# Side-chain choices in a minibinder for nucleoside 2-deoxyribosyltransferase

The surface this minibinder covers is a largely hydrophobic patch of helices, bordered by charged residues and a loop near the start of the target chain. The target is a nucleoside 2-deoxyribosyltransferase from Gammaproteobacteria, and the binder has 78 residues and four helices. All structures and outcomes here are computed, with no measured affinities behind them.

Target sequence: MCQRYSGRVSGNRKVYLAGPFFTLAQLWLVEQAQRNLSDLGLDVFSPYHRVGHGTADEVVEKDLDAIRQADIVFAIGDALDSGTIYEVGYARARGIPVVFYAENESEGDLKMMEGSGCILSADYVTAIYKTLWVAAQK

Starting binder: DRKEELKEELIVYQARFAKILSPEDRERYKEQAKNGDLMARALYIVAEVLDAEDAGEDTEELEEEFDETVDEQMEAMN

This is the structural model for those sequences.
Amino acid sequence: MCQRYSGRVSGNRKVYLAGPFFTLAQLWLVEQAQRNLSDLGLDVFSPYHRVGHGTADEVVEKDLDAIRQADIVFAIGDALDSGTIYEVGYARARGIPVVFYAENESEGDLKMMEGSGCILSADYVTAIYKTLWVAAQK
Amino acid sequence: DRKEELKEELIVYQARFAKILSPEDRERYKEQAKNGDLMARALYIVAEVLDAEDAGEDTEELEEEFDETVDEQMEAMN
Repeated sequence: MCQRYSGRVSGNRKVYLAGPFFTLAQLWLVEQAQRNLSDLGLDVFSPYHRVGHGTADEVVEKDLDAIRQADIVFAIGDALDSGTIYEVGYARARGIPVVFYAENESEGDLKMMEGSGCILSADYVTAIYKTLWVAAQK
Repeated sequence: DRKEELKEELIVYQARFAKILSPEDRERYKEQAKNGDLMARALYIVAEVLDAEDAGEDTEELEEEFDETVDEQMEAMN
């Protein structure tokens, strides 16, 4: 009965989780997103767990390499963190899909993400679902 | 073929996603499904399938409805 709904999926899809973690609220959200995406069976790369490891050159190269290997980026867009926006721009330039989750930003501030083909969502649950839906198609 | 493989993966992924929905999310999706939202309909139905399965209830009609909904989702991907 339940084997169809609990079966394995071939190969783990890779998600690059982009988002700031300077405040406790930001950290909580990054951890929640990592947990939700991982529980759904996605292979999540999060730079949060690499803070303090290596030089700036080494950290950035690992992050960019992880983006290049990702099937999709899940970006926490609120606060328009410059590091996050840089990674989104890098992903889109390389044709990697981006779900850009932001609840509190104006339409004007989101124009570049919209115009570059990001999948915008102001709803967290929908953003997670769309990330899963796009990743499954890869 | 690849289309059948994708369908089976989407079924598994949506069932996993339905398990993390709150009661408020499920109610929202029930309402969105009435307005023709295929994602919401698929998620609501598979959540109902999983609940019926946990309760030991018959799932045959709900599973058929979910399967048809996934077919509709895949046709709408174009």

Every substitution is in the binder. Each mutant is made from and compared with the reference, meaning the best design so far, initially the starting binder.

## Leu10Tyr, Val12Gln and Arg28Ile

What happens with tyrosine in place of Leu10, glutamine in place of Val12 and isoleucine in place of Arg28? On helix 1, Leu10 touches target Trp133 and Val12 touches target Gly7 and Val9, while Arg28 on helix 2 forms a salt bridge with target Asp123.

The mutant comes out far behind in the prediction and cannot be placed reliably on the target. Disturbed hydrophobic packing and the missing charge pair could both contribute.

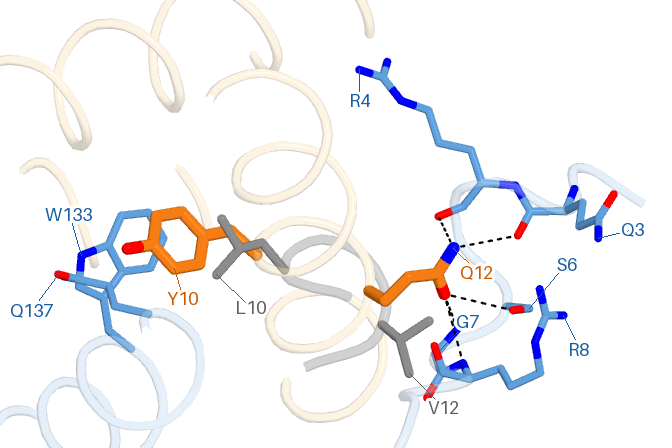
Substitutions at binder Val12 and Leu10 near target Gly7 and Trp133, with old side chains gray, new ones orange and target residues blue. Each close-up shows one of several predicted models, with close polar atoms joined by dashes; the text follows the consensus of the predictions, so the two can differ.

## Tyr13Phe and Leu43Phe

How does the binder fare with phenylalanine in place of both Tyr13 and Leu43? Tyr13 on helix 1 lies against target Val9, Leu132 and Ala136, and Leu43 on helix 3 meets target Tyr129.

In the prediction, this pair comes out far behind, with no dependable binding arrangement. The lost hydroxyl or the added bulk at position 43 may be responsible.

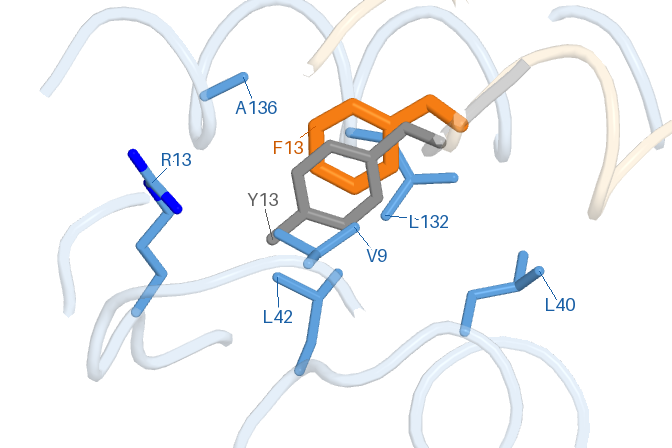
Phenylalanine in place of binder Tyr13, with target Val9, Arg13, Leu132 and Ala136.

## Leu6Gly, Tyr13Ala and Leu21Phe

What follows from glycine in place of Leu6, alanine in place of Tyr13 and phenylalanine in place of Leu21? Leu6 on helix 1 touches target Gln137, Tyr13 covers target Val9, Leu132 and Ala136, and the loop residue Leu21 grazes target Val125.

This mutant comes out far behind, and its predicted placement is uncertain. Alanine removes a broad packing surface and glycine tends to weaken helices, though no single cause is isolated.

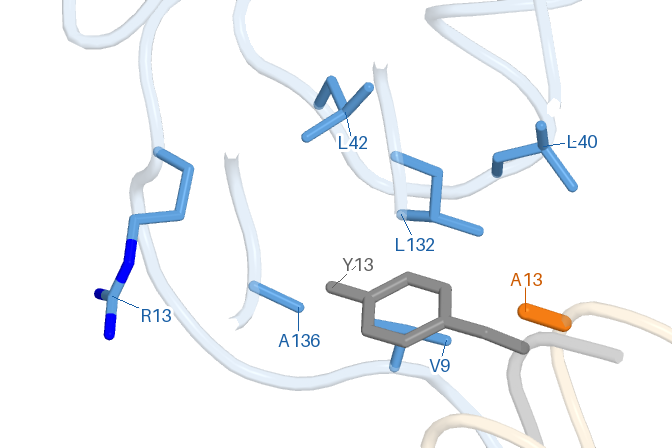
Alanine in place of binder Tyr13, with target Val9, Leu132 and Ala136.

## Leu43Asp

What does aspartate do in place of Leu43, which rests against target Tyr129?

Alone, it puts the mutant far behind in the prediction, leaving no trustworthy model of the complex. Burying a carboxylate beside an aromatic ring is probably costly, since it sheds water without gaining an opposite charge.

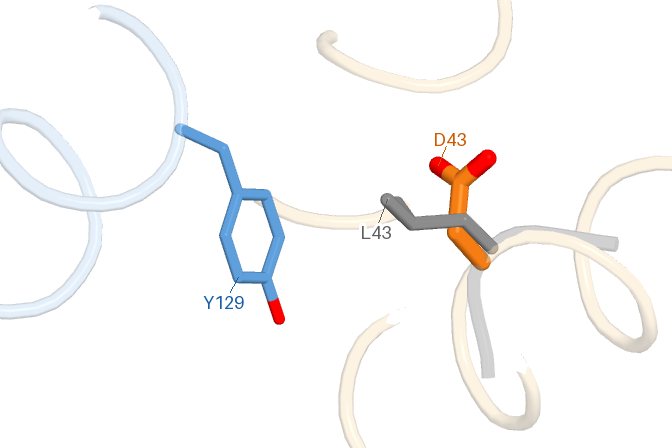
Aspartate in place of binder Leu43, beside target Tyr129.

## Ile11Ser and Gln14Glu

How do serine in place of Ile11 and glutamate in place of Gln14 affect helix 1's interface? Ile11 contacts target Arg4 and Tyr5, while Gln14 touches target Tyr129 and Trp133 and hydrogen-bonds to the tyrosine.

The prediction leaves this mutant far behind, without a reliable position on the target. Serine offers less packing and glutamate brings charge among aromatic rings, so either could hurt.

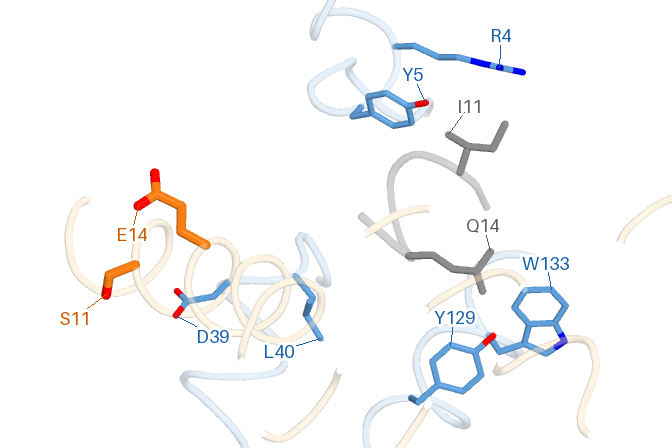
Substitutions at binder Gln14 and Ile11, overlaid on the reference, with target Arg4, Tyr5, Tyr129 and Trp133.

## Glu5Arg and Val12Ile

What comes of arginine in place of Glu5 and isoleucine in place of Val12? Glu5 on helix 1 has no lasting target contact, and Val12 lies against target Gly7 and Val9.

The mutant comes out ahead in the prediction and becomes the reference. Arg5 hydrogen-bonds to target Ser10, and Ile12 keeps valine's partners. The new bond, a fuller fit against the loop, or both may explain the gain.

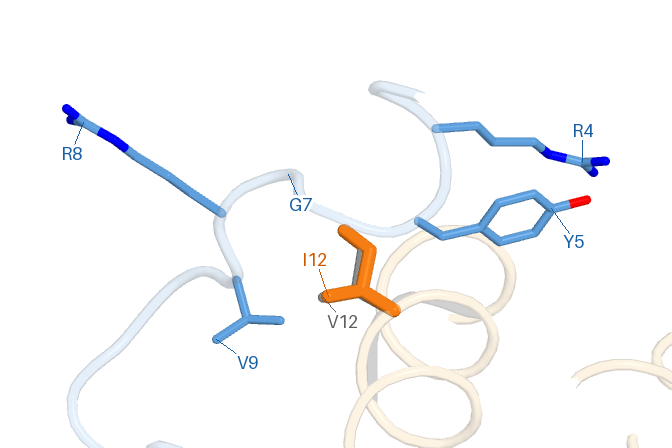
Isoleucine in place of binder Val12, with target Tyr5, Gly7 and Val9.

## Tyr13Phe and Lys19Tyr

What about phenylalanine in place of Tyr13 with tyrosine in place of Lys19? In this reference, Tyr13 adds a hydrogen bond to target Arg13 to its packing, and Lys19, further along helix 1, brushes target Met1.

Together they come out far behind in the prediction. Phe13 keeps target Val9 and Leu132 but loses Ala136 and Arg13. Tyr19 settles against target Met1, and Arg5 loses its bond to target Ser10. The hydroxyl plausibly matters, although it is not the only change.

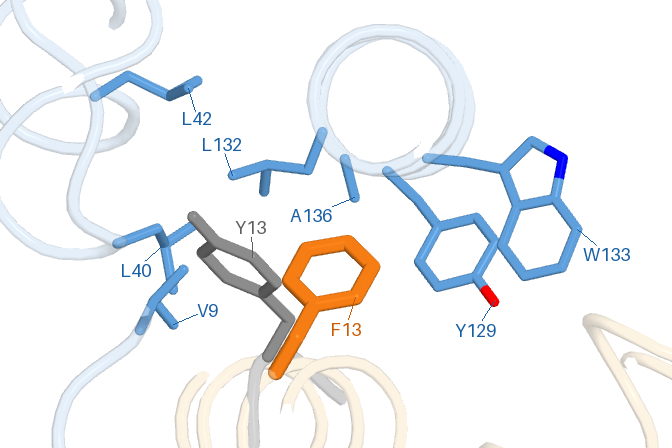
Phenylalanine in place of binder Tyr13, with target Val9, Leu132 and Ala136.

## Glu9Asp

What is the effect of aspartate in place of Glu9? This helix 1 glutamate touches target Val9 and Ser10, hydrogen-bonds to the serine's backbone and side chain, and forms a salt bridge with target Arg13.

The shorter residue comes out far ahead in the prediction and is carried forward. Asp9 keeps the same interactions, so its contacts alone do not explain the gain. Elsewhere, Leu6 gains target Ala136 and Glu53 gains target Met1, while some contacts with target Tyr5 and Val125 go. Perhaps a less flexible side chain holds the same polar network at lower cost.

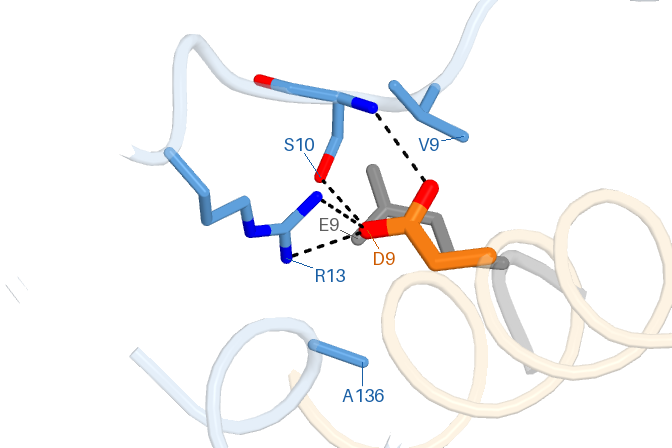
Aspartate in place of binder Glu9, with target Val9, Ser10 and Arg13.

## Tyr13Val and Arg16Lys

How do valine in place of Tyr13 and lysine in place of Arg16 compare? Tyr13 now also reaches target Leu42. Arg16, one turn along, rests on target Leu40 and hydrogen-bonds to the target backbone at Gly7 and Leu40.

This pair comes out far behind in the prediction. Val13 retains only target Val9 and Leu132, and Lys16 makes only glancing contacts. Valine probably underfills the site, while lysine cannot copy arginine's spread of hydrogen-bond donors.

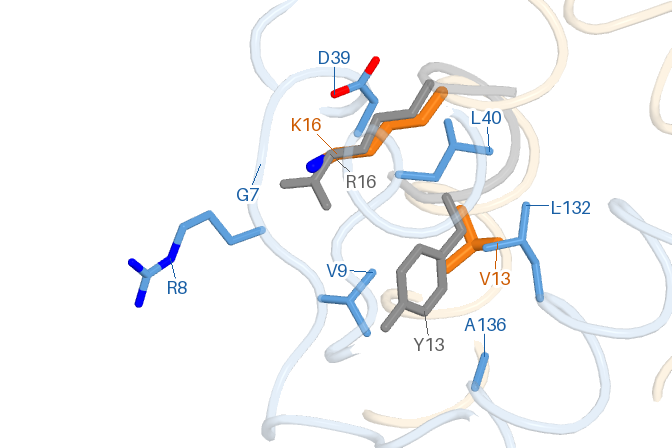
Substitutions at binder Tyr13 and Arg16, with target Gly7, Val9, Leu40 and Leu132.

## Leu6Ile, Gln14Met and Met39Glu

What results from isoleucine in place of Leu6, methionine in place of Gln14 and glutamate in place of Met39? Leu6 touches target Ala136 and Gln137. Gln14 hydrogen-bonds to target Tyr129, which both it and Met39 on helix 3 lie against.

Coming out ahead in the prediction, this mutant becomes the reference. Ile6 keeps leucine's partners, and Met14 trades target Tyr129 for Leu132 and Trp133. Glu39 contacts target Tyr129 and Trp133, hydrogen-bonds through its backbone to the tryptophan, and forms a salt bridge with target Lys130. Nonpolar packing and charge pairing may both help, but their shares are unknown.

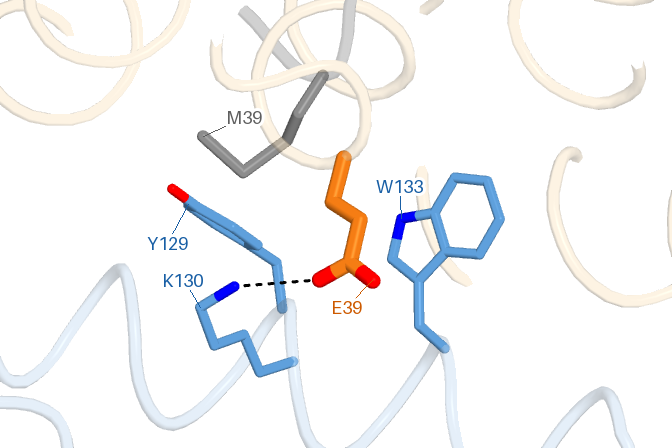
Glutamate in place of binder Met39, with target Tyr129, Lys130 and Trp133.

## Gln73Phe

What happens with phenylalanine in place of Gln73, a helix 4 residue touching target Trp133?

The mutant comes out far behind in the prediction. Phe73 still touches the tryptophan, but binder Asp37 loses its hydrogen bond to target Tyr129, and Ile12 loses target Tyr5. The local contact explains little, though the ring may nudge the wider interface out of position.

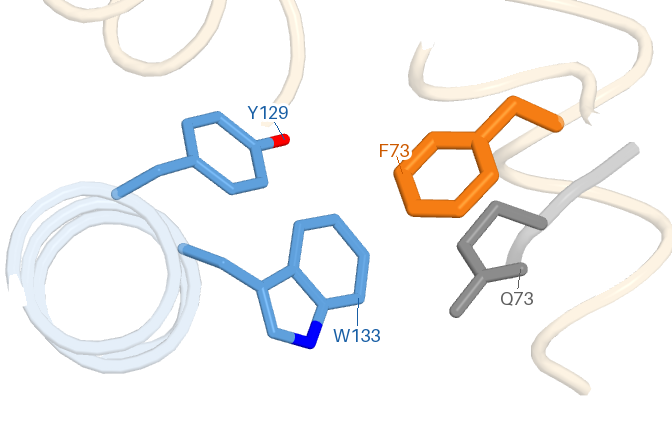
Phenylalanine in place of binder Gln73, with target Tyr129 and Trp133.

## Ile11Leu, Phe17Trp and Glu53Arg

Where do leucine in place of Ile11, tryptophan in place of Phe17 and arginine in place of Glu53 lead? Ile11 touches target Arg4 and Tyr5. Phe17 on helix 1 nestles among target Leu40, Val125, Ile128, Tyr129 and Leu132, and Glu53 on helix 3 hydrogen-bonds to target Gln3 and Tyr5.

In the prediction the mutant comes out far behind, and it docks differently. Trp17 meets target Tyr124 and Val125, while Leu11 and Arg53 have no lasting partners. Tryptophan may be too large for the original pocket, though the other substitutions could also drive the shift.

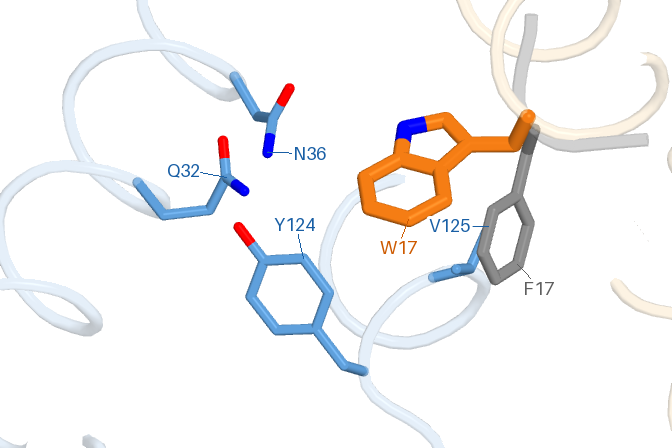
Tryptophan in place of binder Phe17, with the binders superimposed, near target Tyr124 and Val125.

## Ile12Thr

How does threonine serve in place of Ile12, which now contacts target Tyr5, Gly7 and Val9?

It comes out far behind in the prediction. Thr12 keeps only target Val9, and neighbouring Tyr13 loses its bond to target Arg13. The loop seems to prefer a nonpolar partner here, consistent with the earlier glutamine mutant.

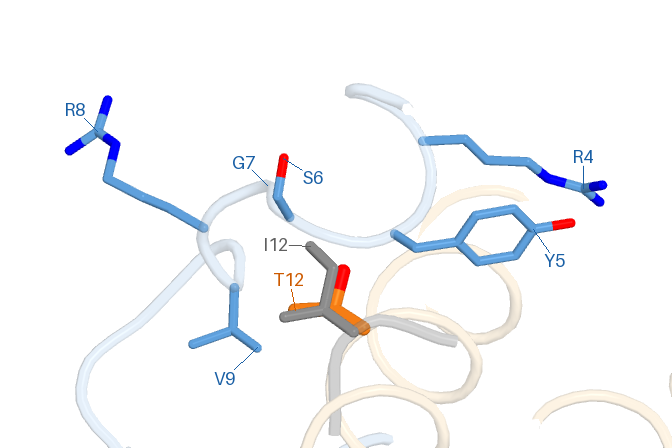
Threonine in place of binder Ile12, with target Tyr5, Gly7 and Val9.

## Arg5Lys and Gln73Asn

What changes with lysine in place of Arg5 and asparagine in place of Gln73? Arg5 now touches target Ser10 and hydrogen-bonds to the target backbone at Ala136 and Lys138. Gln73 lies against target Trp133.

The pair comes out behind in the prediction. Lys5 bonds to target Ser10 but lacks the backbone bonds and remains near the like-charged target Arg13. Asn73 keeps the tryptophan contact. Losing arginine's hold on the target's end is a plausible, unisolated cause.

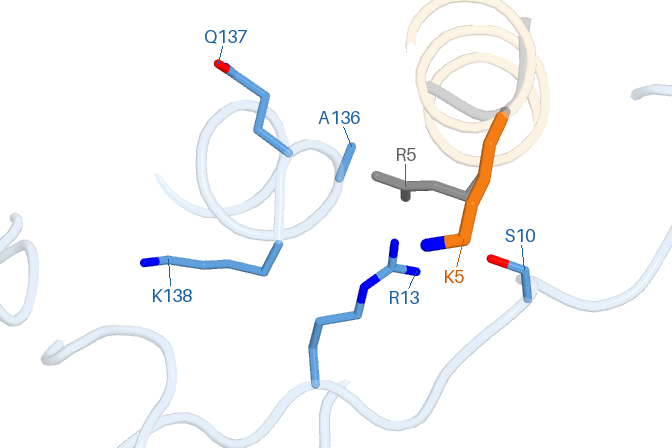
Lysine in place of binder Arg5, with target Ser10, Arg13, Ala136 and Lys138.

## Ile6Ala

What does alanine do in place of Ile6, which leans on target Ala136 and Gln137?

The prediction has this mutant coming out behind. Ala6 reaches only the glutamine, and binder Arg2 and Arg5 lose bonds to the target backbone at Gln137 and Ala136, respectively. A larger hydrophobic side chain probably steadies this end of helix 1.

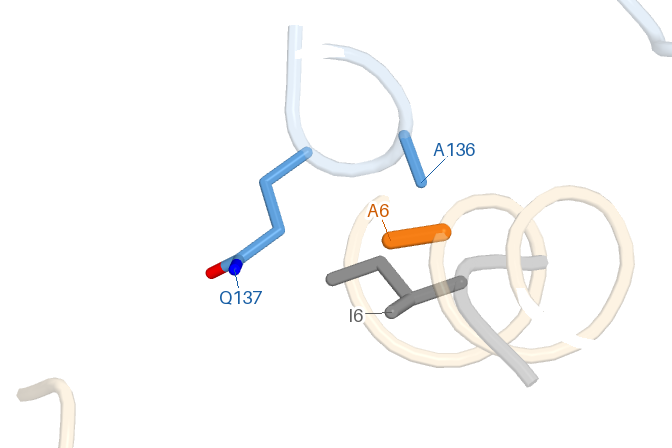
Alanine in place of binder Ile6, with target Ala136 and Gln137.

## Lys7Arg and Ile11Glu

How do arginine in place of Lys7 and glutamate in place of Ile11 fare? On helix 1, Lys7 skims target Arg4, while Ile11 contacts target Arg4 and Tyr5.

They come out behind in the prediction. Arg7 finds no steady partner, and Glu11 forms a salt bridge with target Arg4, but binder positions 11, 12 and 49 lose target Tyr5. The charge pair apparently does not repay the lost packing.

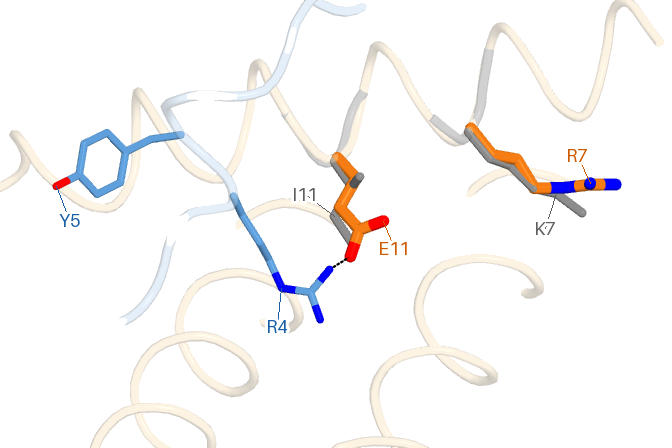
Substitutions at binder Ile11 and Lys7, with target Arg4 and Tyr5.

## Phe17Leu and Ala40Val

What follows from leucine in place of Phe17 and valine in place of Ala40? Phe17 fills its hydrophobic pocket, and Ala40 on helix 3 touches target Tyr129.

This mutant comes out behind in the prediction. Leu17 loses target Val125 but keeps the rest of the pocket, and Val40 has no stable target contact. Leucine may underfill the site, or valine may fit poorly where alanine sits.

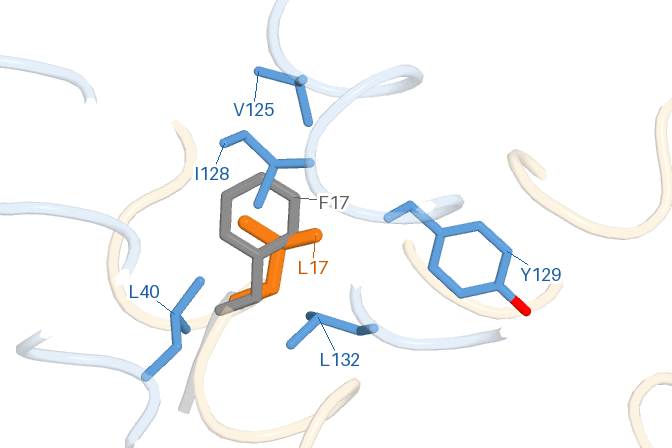
Leucine in place of binder Phe17, with target Leu40, Val125, Ile128, Tyr129 and Leu132.

## Leu50Tyr

What is the effect of tyrosine in place of Leu50, a helix 3 residue resting on target Tyr5?

The substitution leaves the mutant far behind in the prediction. Tyr50 hardly meets the target tyrosine, and Ile12 loses it too. The larger, more rigid side chain probably disrupts the packing around that ring.

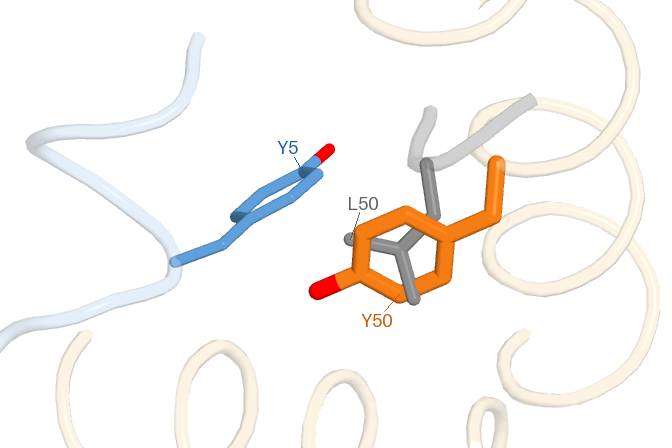
Tyrosine in place of binder Leu50, beside target Tyr5.

## Tyr29His, Leu38Arg and Ala42Val

What comes of histidine in place of Tyr29, arginine in place of Leu38 and valine in place of Ala42? Tyr29 on helix 2 contacts target Val125 and Tyr129. On helix 3, Leu38 grazes target Trp133 and Ala42 sits against it.

The mutant comes out about level in the prediction, so the reference stays. His29 keeps only target Tyr129, while Arg38 and Val42 preserve the earlier contacts. These positions appear to tolerate this combination.

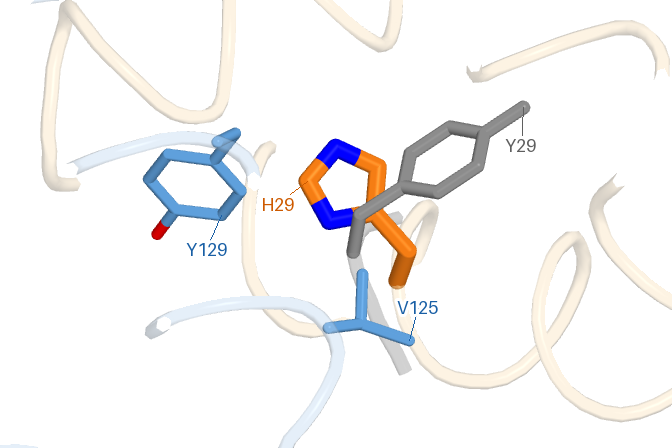
Histidine in place of binder Tyr29, with target Val125 and Tyr129.

## What this target wants from a binder

The best design carries Arg5, Ile6, Asp9, Ile12, Met14 and Glu39. It comes out far ahead of the starting binder in the prediction, with a confidently modelled interface.

Final binder: DRKERIKEDLIIYMARFAKILSPEDRERYKEQAKNGDLEARALYIVAEVLDAEDAGEDTEELEEEFDETVDEQMEAMN

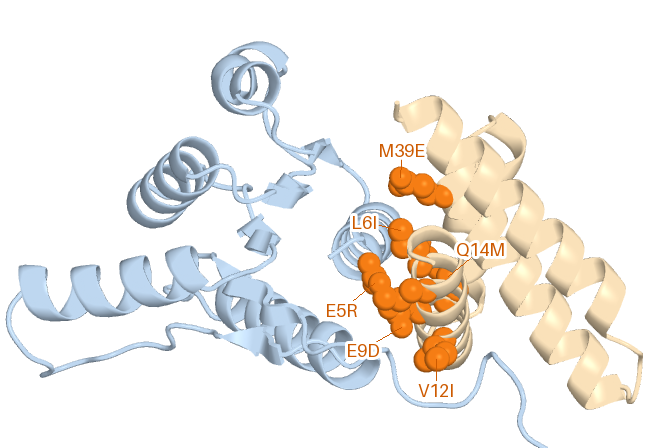
The final complex, with the target pale blue, the binder pale orange and side chains that differ from the start as orange spheres.

The predictions favor an interface carried by helix 1, with closely fitted hydrophobic side chains. Ile11 and Ile12 meet the target's early loop, Ile6 meets its far end, and Tyr13, Met14 and Phe17 cover the patch around target Leu132. From helix 3, leucines at 43 and 50 suit target Tyr129 and Tyr5, respectively.

Around this core, they favor a short acid at binder position 9 for target Ser10 and Arg13, arginines at 5 and 16 for the target backbone, and glutamate at 39 near target Lys130. Evidence is most direct at positions 6, 9, 12, 43, 50 and 73, each changed alone, while the rest comes from combined substitutions.

The predictions disfavor aspartate at 43, a polar residue at 12, a very small one at 6, and aromatic rings at 50 or 73. Less certainly, they also argue against replacing binder Ile11, Tyr13, Arg16 or Phe17, even with chemically similar residues.